How does a binder grip a surface where oily side chains, charged groups and exposed backbone lie side by side? That was the problem posed by this site on a monooxygenase from Actinomycetes, built from strands, loops and a bit of helix. Burying hydrocarbon is generally favorable, but each polar group covered along the way gives up water and needs a new partner.

The target sequence: MNAAESVGPVLHATPFARKVIAAIQDENEQVTVQDEGAYIRVLSPRICRLSRVGLEAATGVNVRFPGELEVVMSSFTGAMRLTEDDAIWQLAEDPW

The starting binder, a nanobody (VHH): EVQLVESGGGLVQPGRSLTLSCAASGFSISYKVMGWYRQAPGKQRELVAAIFLKFTFYADSVKGRFTISRDNAKNSIYLQMNSLRPEDTALYYCAISEPFGYDGSGIVGVMYWGQGTQVTVSS

In silico complex, binder last:
């Protein structure tokens, strides 16, 4: 499996982003986390899921979702869909 | 009922500017991919610009001249078109699509189209 088949957010390296990463690791099986200094690249094969409920469990507090995610997300790999409850990244060619 | 209403088209001389507006109703644009497309006679409809959250994409032919923007309070998007050329002559459509790829390639399947607003650039 290579990076061209993986998807997910690129996050500013902040304490909140580390909670986002933890939530993603809990919700996805084969997550690769690449620390690029000021930014952290999160990659999951073909699909990456993040729920507001999962993120709130990781932070221990309510989260203004998806607004607070948007603040820390500098870019992403793949195609992205957002609701008030979930963020999903997946390969652009895969069906939604 | 979902509606997209474009406005701001017209006839202008080369080098001049126009601002297109698209007012959306029946849904919130906040977390949707919104875009401007254009179709010249005898040509395929092409993506001009798209906006999703803070992320924007522009076709190479319009980079540096066109700017897409969004006003969530008015549930509207805009296209500022500067330094207009005859090649920009087309019917311009506002569209809602899903999902958004960072390089622009992930704009897949337009869900709704507006009726279009004509932009004509000629002497």
């Amino acid at each position: 499996m290579n990076a061209a088949e993986s998807v997910g957010p690129v996050l500013h390296a902040t304490p909140f982003a580390r909670k986002v990463i933890a939530a993603i690791q809990d919700e996805n099986e084969q997550v690769t986390v690449q620390d690029e200094g000021a930014y952290i690249r999160v990659l999951s094969p073909r699909i990456c899921r993040l729920s507001r409920v999962g993120l709130e469990a990781a932070t221990g507090v309510n989260v203004r979702f998806p607004g607070e995610l948007e603040v820390v997300m500098s870019s992403f790999t793949g195609a992205m869909r957002l609701t008030e409850d979930d963020a999903i990244w997946q390969l652009a060619e895969d069906p939604w | 009922e979902v509606q997209l209403v474009e406005s701001g088209g017209g006839l202008v001389q080369p080098g001049r500017s126009l601002t297109l507006s698209c007012a959306a109703s029946g849904f919130s644009i906040s977390y949707k991919v919104m875009g401007w497309y254009r179709q010249a006679p005898g040509k395929q409809r092409e993506l001009v610009a798209a906006i999703f959250l803070k992320f924007t994409f522009y076709a190479d032919s319009v980079k540096g001249r066109f700017t897409i923007s969004r006003d969530n309070a008015k549930n509207s998007i805009y296209l500022q078109m500067n330094s207009l050329r005859p090649e920009d002559t087309a019917l311009y459509y506002c569209a809602i699509s899903e999902p958004f790829g960072y390089d622009g390639s992930g704009i897949v399947g337009v869900m709704y189209w507006g009726q279009g607003t004509q932009v004509t650039v000629s002497s």

All structures and outcomes here came from a computational model, so they are plausible predictions that no experiment has checked. Residues are numbered sequentially along each chain, not by an antibody scheme.

All three of the nanobody's binding loops met the target: CDR1 through Tyr31, CDR2 through residues 52 to 55, and CDR3 through residues between 98 and 102. Each step made one mutation in the baseline, meaning the best design up to that point.

## Step 1: L53Y

The CDR2 mutation L53Y reduced predicted binding. Leu53 had rested against the target's Glu70 and Leu82, but the tyrosine variant could not be placed on the target with confidence. The larger ring may have been hard to accommodate, though without a reliable structure that remained a guess. Leucine stayed.

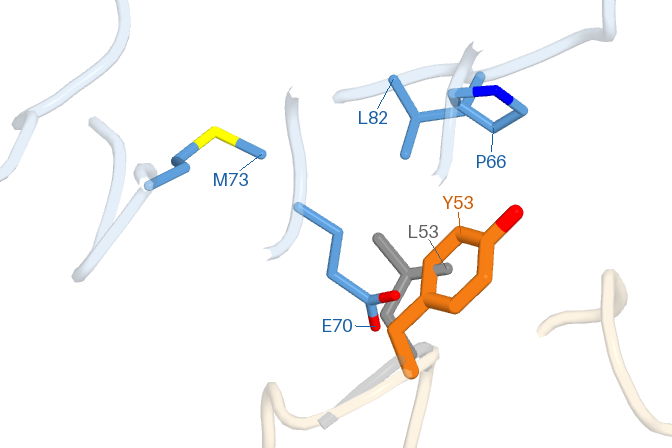
L53Y near the target's Glu70, Met73 and Leu82, with the old side chain in gray, the new one in orange and target residues in blue. Dashes in these pictures mark polar contacts in a single prediction; the discussion ignores those that don't recur across predictions.

## Step 2: P99I

With P99I, in CDR3, the modelled interaction got stronger. Proline had touched the target's Ala79 and Trp96; isoleucine kept Trp96 and traded Ala79 for Arg81. Elsewhere, the binder's Tyr102 gained a backbone hydrogen bond to target Gly78, while its Leu53 slipped off target Leu82.

Isoleucine may have suited the tryptophan ring and the hydrocarbon stem of the arginine, and removing proline's constraint may have helped the loop settle. P99I entered the baseline.

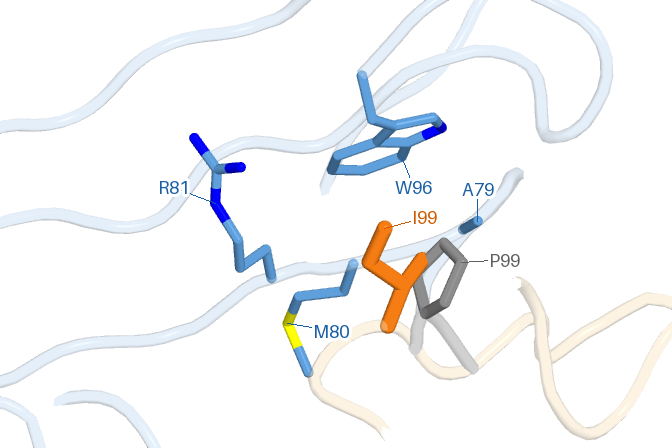
P99I beside the target's Ala79, Arg81 and Trp96.

## Step 3: G101S

Two residues along, G101S improved predicted binding. Glycine had only grazed the target's Gly78 and Ala79, whereas serine sat against Ala79. The binder's Leu53 returned to target Leu82, although its Tyr102 lost both the Gly78 hydrogen bond and contact with target Ser75.

A small side chain plausibly added some packing and made the loop less floppy. The mutation was carried forward.

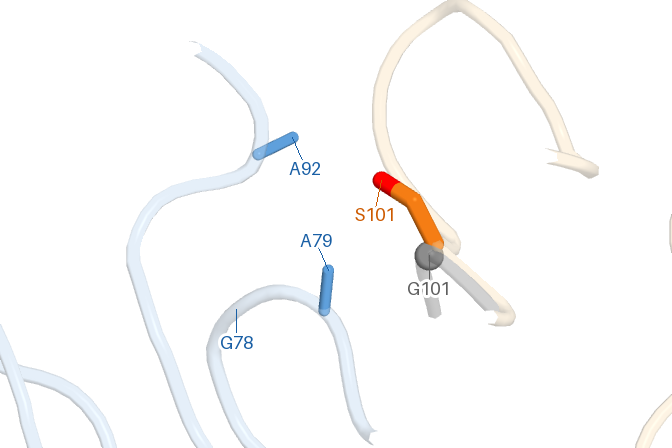
G101S with the target's Gly78, Ala79 and Ala92.

## Step 4: Y31N

Computed binding went down with Y31N, in CDR1. Tyrosine had lain against the target's Pro66, a common pairing of aromatic and proline rings. The shorter, more polar asparagine found no lasting partner, and CDR2 lost several contacts while gaining one. Uncovering the proline was a likely part of the cost, and Tyr31 was retained.

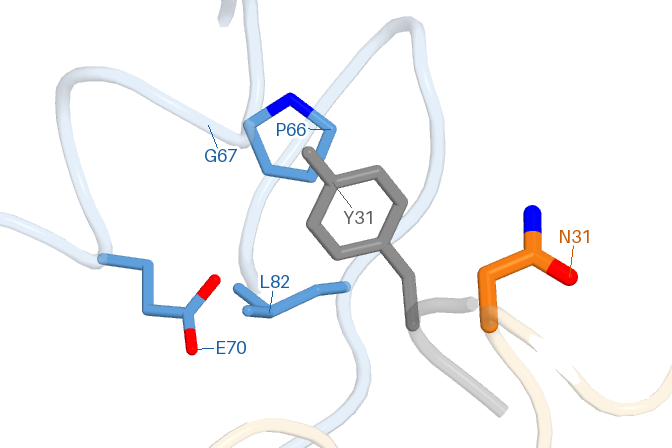
Y31N near the target's Pro66, Glu70 and Leu82.

## Step 5: E98Y

The CDR3 mutation E98Y was predicted to weaken binding. Glutamate had leaned on the target's Arg81, but tyrosine merely brushed Arg81 and Met80. The binder's neighboring Ile99 also lost its hold on Arg81, which suggested that the bulky ring disturbed the local fit while adding little of its own. The baseline kept Glu98.

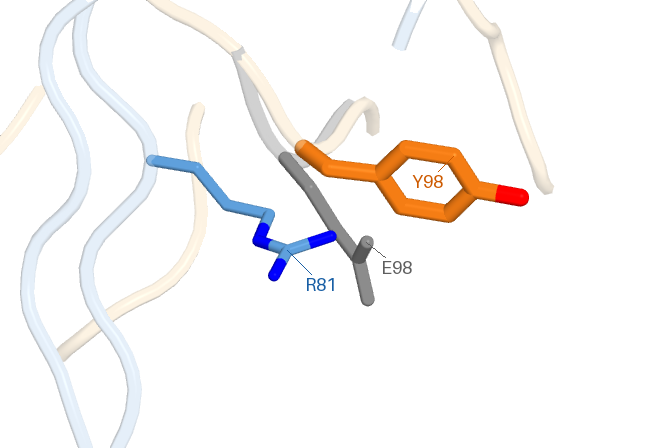
E98Y next to the target's Arg81.

## Step 6: Y102M

The variant carrying Y102M, also in CDR3, was predicted to bind more tightly. Methionine met the target's Phe76, as tyrosine had, and the backbone hydrogen bond to target Gly78 returned. The binder's Ser101 gave up its contact with target Ala79.

Because that hydrogen bond joined two backbones, the side chain could only have helped it indirectly. Flexible methionine perhaps covered Phe76 while letting the main chain line up. Y102M joined P99I and G101S in the baseline.

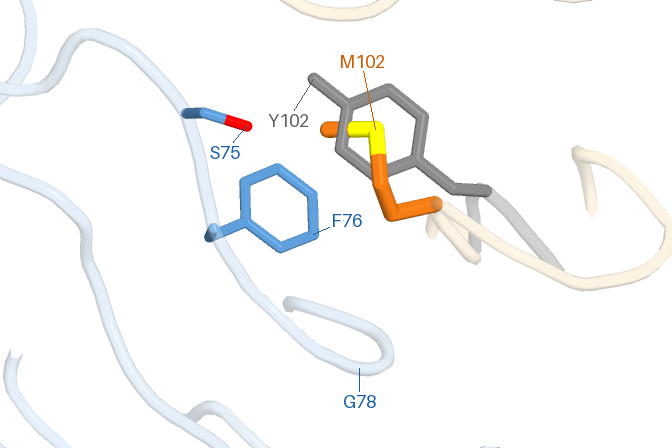
Y102M alongside the target's Ser75, Phe76 and Gly78.

## Step 7: F52I

In CDR2, F52I sharply reduced predicted binding. Phenylalanine had spanned three hydrophobic target residues: Phe76, Met80 and Leu82. Isoleucine reached only the last two, and new contacts from the binder's Tyr31 and Lys54 did not compensate.

Both side chains are oily, so the ring's reach and its pairing with Phe76 probably made the difference. Phe52 remained.

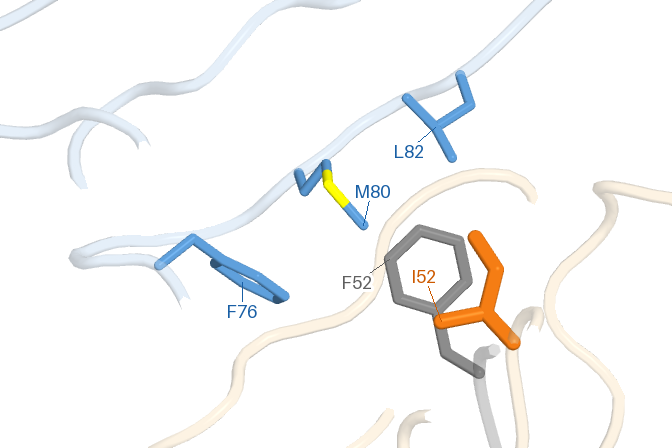
F52I among the target's Phe76, Met80 and Leu82.

## Step 8: L53I

L53I left predicted binding essentially unchanged. Isoleucine touched the same target residues as leucine, Glu70 and Leu82, and no other contacts shifted. The two isomers share size and hydrophobicity, and the position seemed indifferent to where the chain branched. With no clear gain, the baseline held.

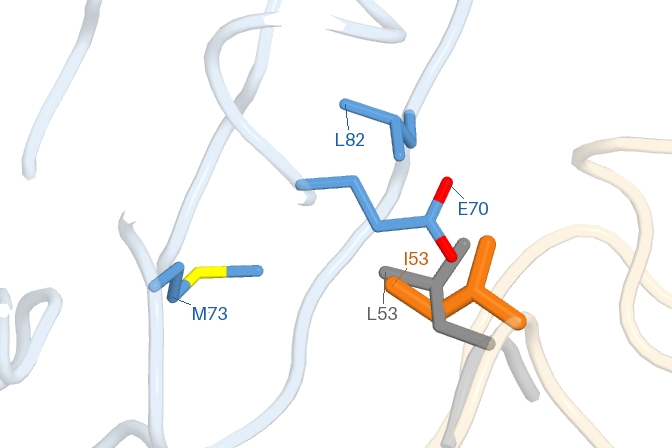
L53I with the target's Glu70, Met73 and Leu82.

## Step 9: F100H

The modelled interaction became much weaker with F100H, in CDR3. Yet histidine preserved both of phenylalanine's interactions: side-chain contact with the target's Phe76 and a backbone hydrogen bond with its Met80.

The contacts therefore did not explain the drop. One possibility is that histidine's ring nitrogens paid a price for leaving water to sit against a nonpolar surface. Phe100 was kept.

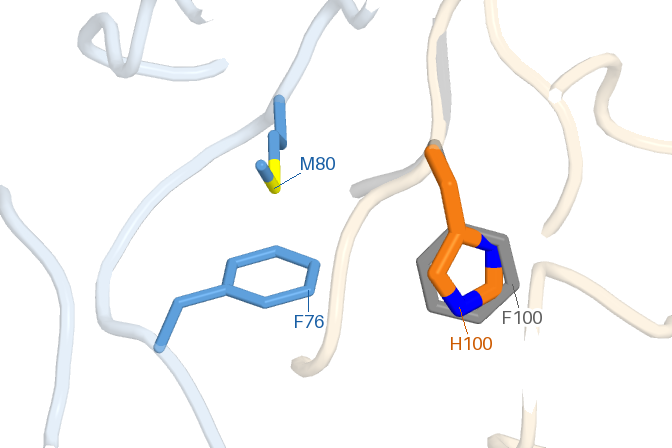
F100H beside the target's Phe76 and Met80.

## Step 10: Y31E

Back in CDR1, Y31E lowered computed binding. In this baseline Tyr31 touched both Pro66 and Leu82 of the target, and glutamate held on to neither. As with asparagine, several CDR2 contacts were rearranged. A polar side chain without a ring, charged or not, appeared to be a poor cover for these two nonpolar residues, and the mutation was dropped.

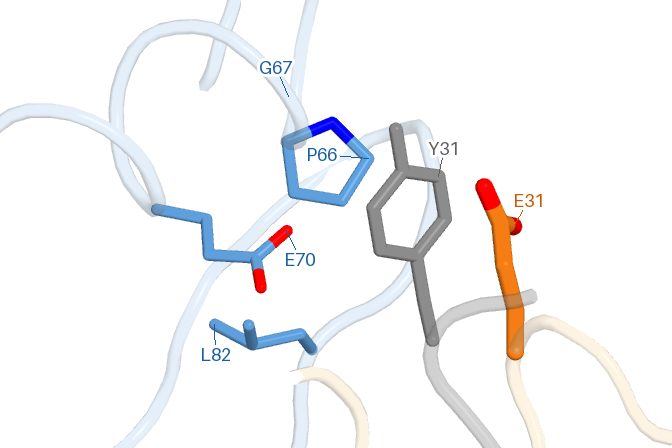
Y31E near the target's Pro66, Glu70 and Leu82.

## Step 11: L53N

The L53N variant was predicted to bind far more weakly. Asparagine stayed against the target's Glu70 and even formed a hydrogen bond to it, but let go of Leu82. The binder's Tyr31 also came off Leu82, and its Phe52 off target Phe76.

A hydrogen bond that competes with water is often worth little, and this one apparently could not repay the lost hydrophobic packing. Leu53 stayed in place.

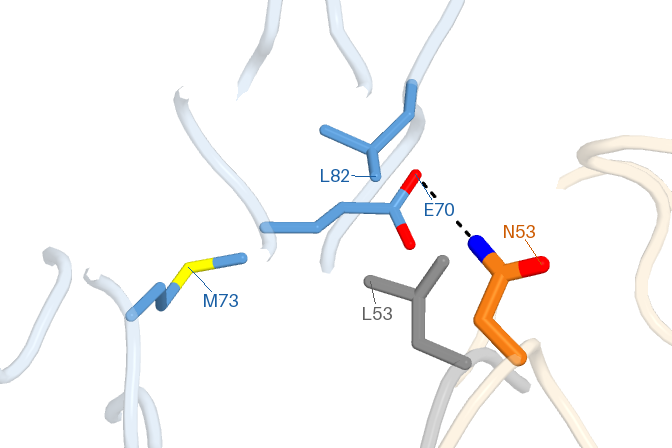
L53N shown with the target's Glu70, Met73 and Leu82.

## Step 12: I99G

Removing a CDR3 side chain with I99G reduced predicted binding. Isoleucine had nestled against the target's Arg81 and Trp96, while glycine only skimmed Met80 and Trp96. The binder's Glu98 lost Arg81 too, and its Met102 lost the hydrogen bond to target Gly78.

Since isoleucine outranked both rigid proline and flexible glycine, its advantage probably involved side-chain packing rather than backbone freedom alone. Ile99 was retained.

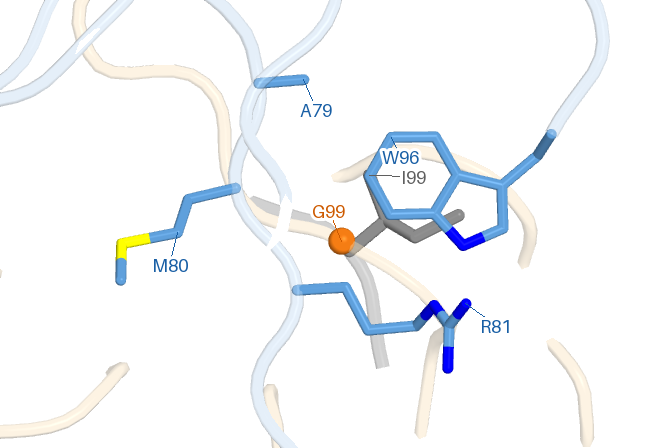
I99G alongside the target's Met80, Arg81 and Trp96.

## Step 13: Y31H

Computed binding stayed about level with Y31H. Histidine maintained tyrosine's contacts with the target's Pro66 and Leu82 and added Thr83, while the binder's Phe100 lost touch with target Phe76.

Set beside the asparagine and glutamate variants, this suggested that position 31 needed a flat ring, and that a fairly polar one would do. Tyrosine remained in the baseline.

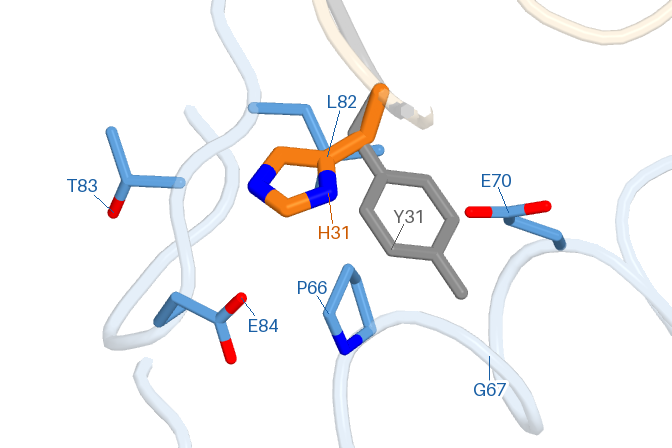
Y31H with the target's Pro66, Leu82 and Thr83.

## Step 14: E98D

Shortening the acidic side chain with E98D made no real difference to predicted binding. Aspartate still reached the target's Arg81. The binder's Ile99 and Ser101 picked up contacts with target Ala79, while its Tyr31, Phe52 and Leu53 each lost one elsewhere. These shifts may have roughly cancelled, and the mutation was not adopted.

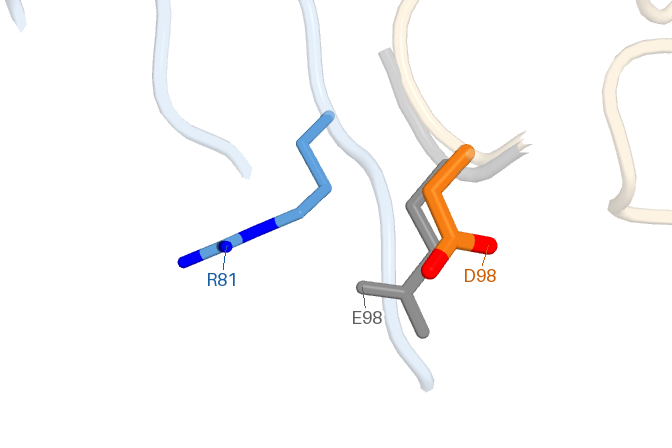
E98D beside the target's Arg81.

## Step 15: L53F

With L53F, the modelled interaction got weaker. Phenylalanine kept leucine's contacts with the target's Glu70 and Leu82 and added Met73, and the binder's Tyr31 gained contacts with target Thr83 and Glu84, including a hydrogen bond to the latter.

Those additions did not account for the decline. Together with the tyrosine result, it hinted that an aromatic ring was the wrong size or shape for this spot. The baseline kept leucine.

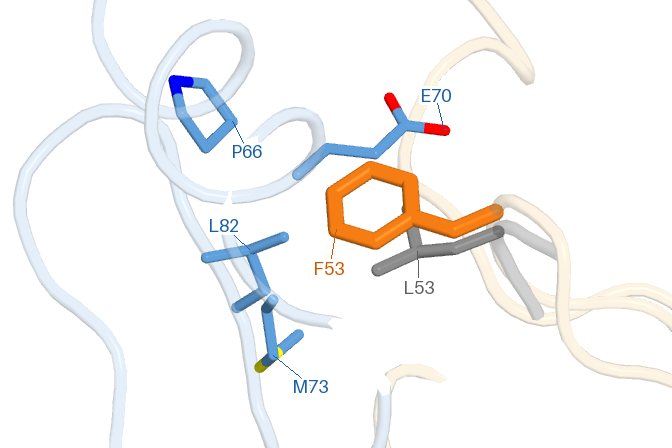
L53F among the target's Glu70, Met73 and Leu82.

## Step 16: E98A

Predicted binding was about the same after E98A. Alanine scarcely reached the target's Arg81, glutamate's former partner. The binder's Ile99 and Ser101 settled onto target Ala79, and its Met102 lost the hydrogen bond to target Gly78.

An acid beside an arginine looks important, but here the charge seemed dispensable. Tyrosine's penalty at this position was thus more likely a matter of bulk. Glu98 stayed.

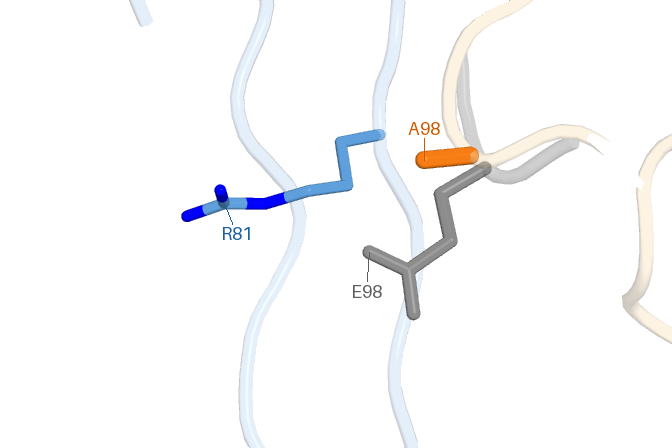
E98A next to the target's Arg81.

## What the predictions favored

The best design was the baseline reached in step 6, which combined P99I, G101S and Y102M, all in CDR3. It was predicted to bind far more tightly than the starting nanobody, and its interface was modelled with confidence.

Its sequence: EVQLVESGGGLVQPGRSLTLSCAASGFSISYKVMGWYRQAPGKQRELVAAIFLKFTFYADSVKGRFTISRDNAKNSIYLQMNSLRPEDTALYYCAISEIFSMDGSGIVGVMYWGQGTQVTVSS

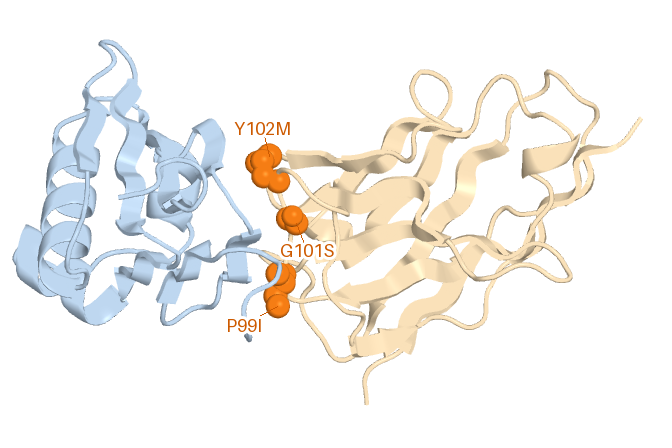
The final complex, with the target in pale blue, the binder in pale orange and the side chains changed by P99I, G101S and Y102M as orange spheres.

The predictions favored a binder that covered the target's Phe76, Met80 and Leu82 with nonpolar side chains. The binder's Phe52, Phe55, Phe100 and Met102 all converged on Phe76, and phenylalanine was strongly preferred to the one alternative tried at each of positions 52 and 100. Position 53 did best with a medium aliphatic chain, leucine or isoleucine, and position 31 with a ring, tyrosine or histidine, over target Pro66. The binder's Lys54 and Phe55 also made contacts, but were never varied.

In CDR3, the favored combination was isoleucine at 99 against target Arg81 and Trp96, serine at 101 and methionine at 102, with backbone hydrogen bonds to target Gly78 and Met80. Position 98 accepted either acid or alanine.

The changes to avoid, by these predictions, were bulky rings at 53 or 98, polar replacements at 53 or 100, loss of the ring at 31 or 52, and glycine or proline at 99. Above all, the modelled site rewarded well-fitted hydrophobic side chains around Phe76 and Leu82.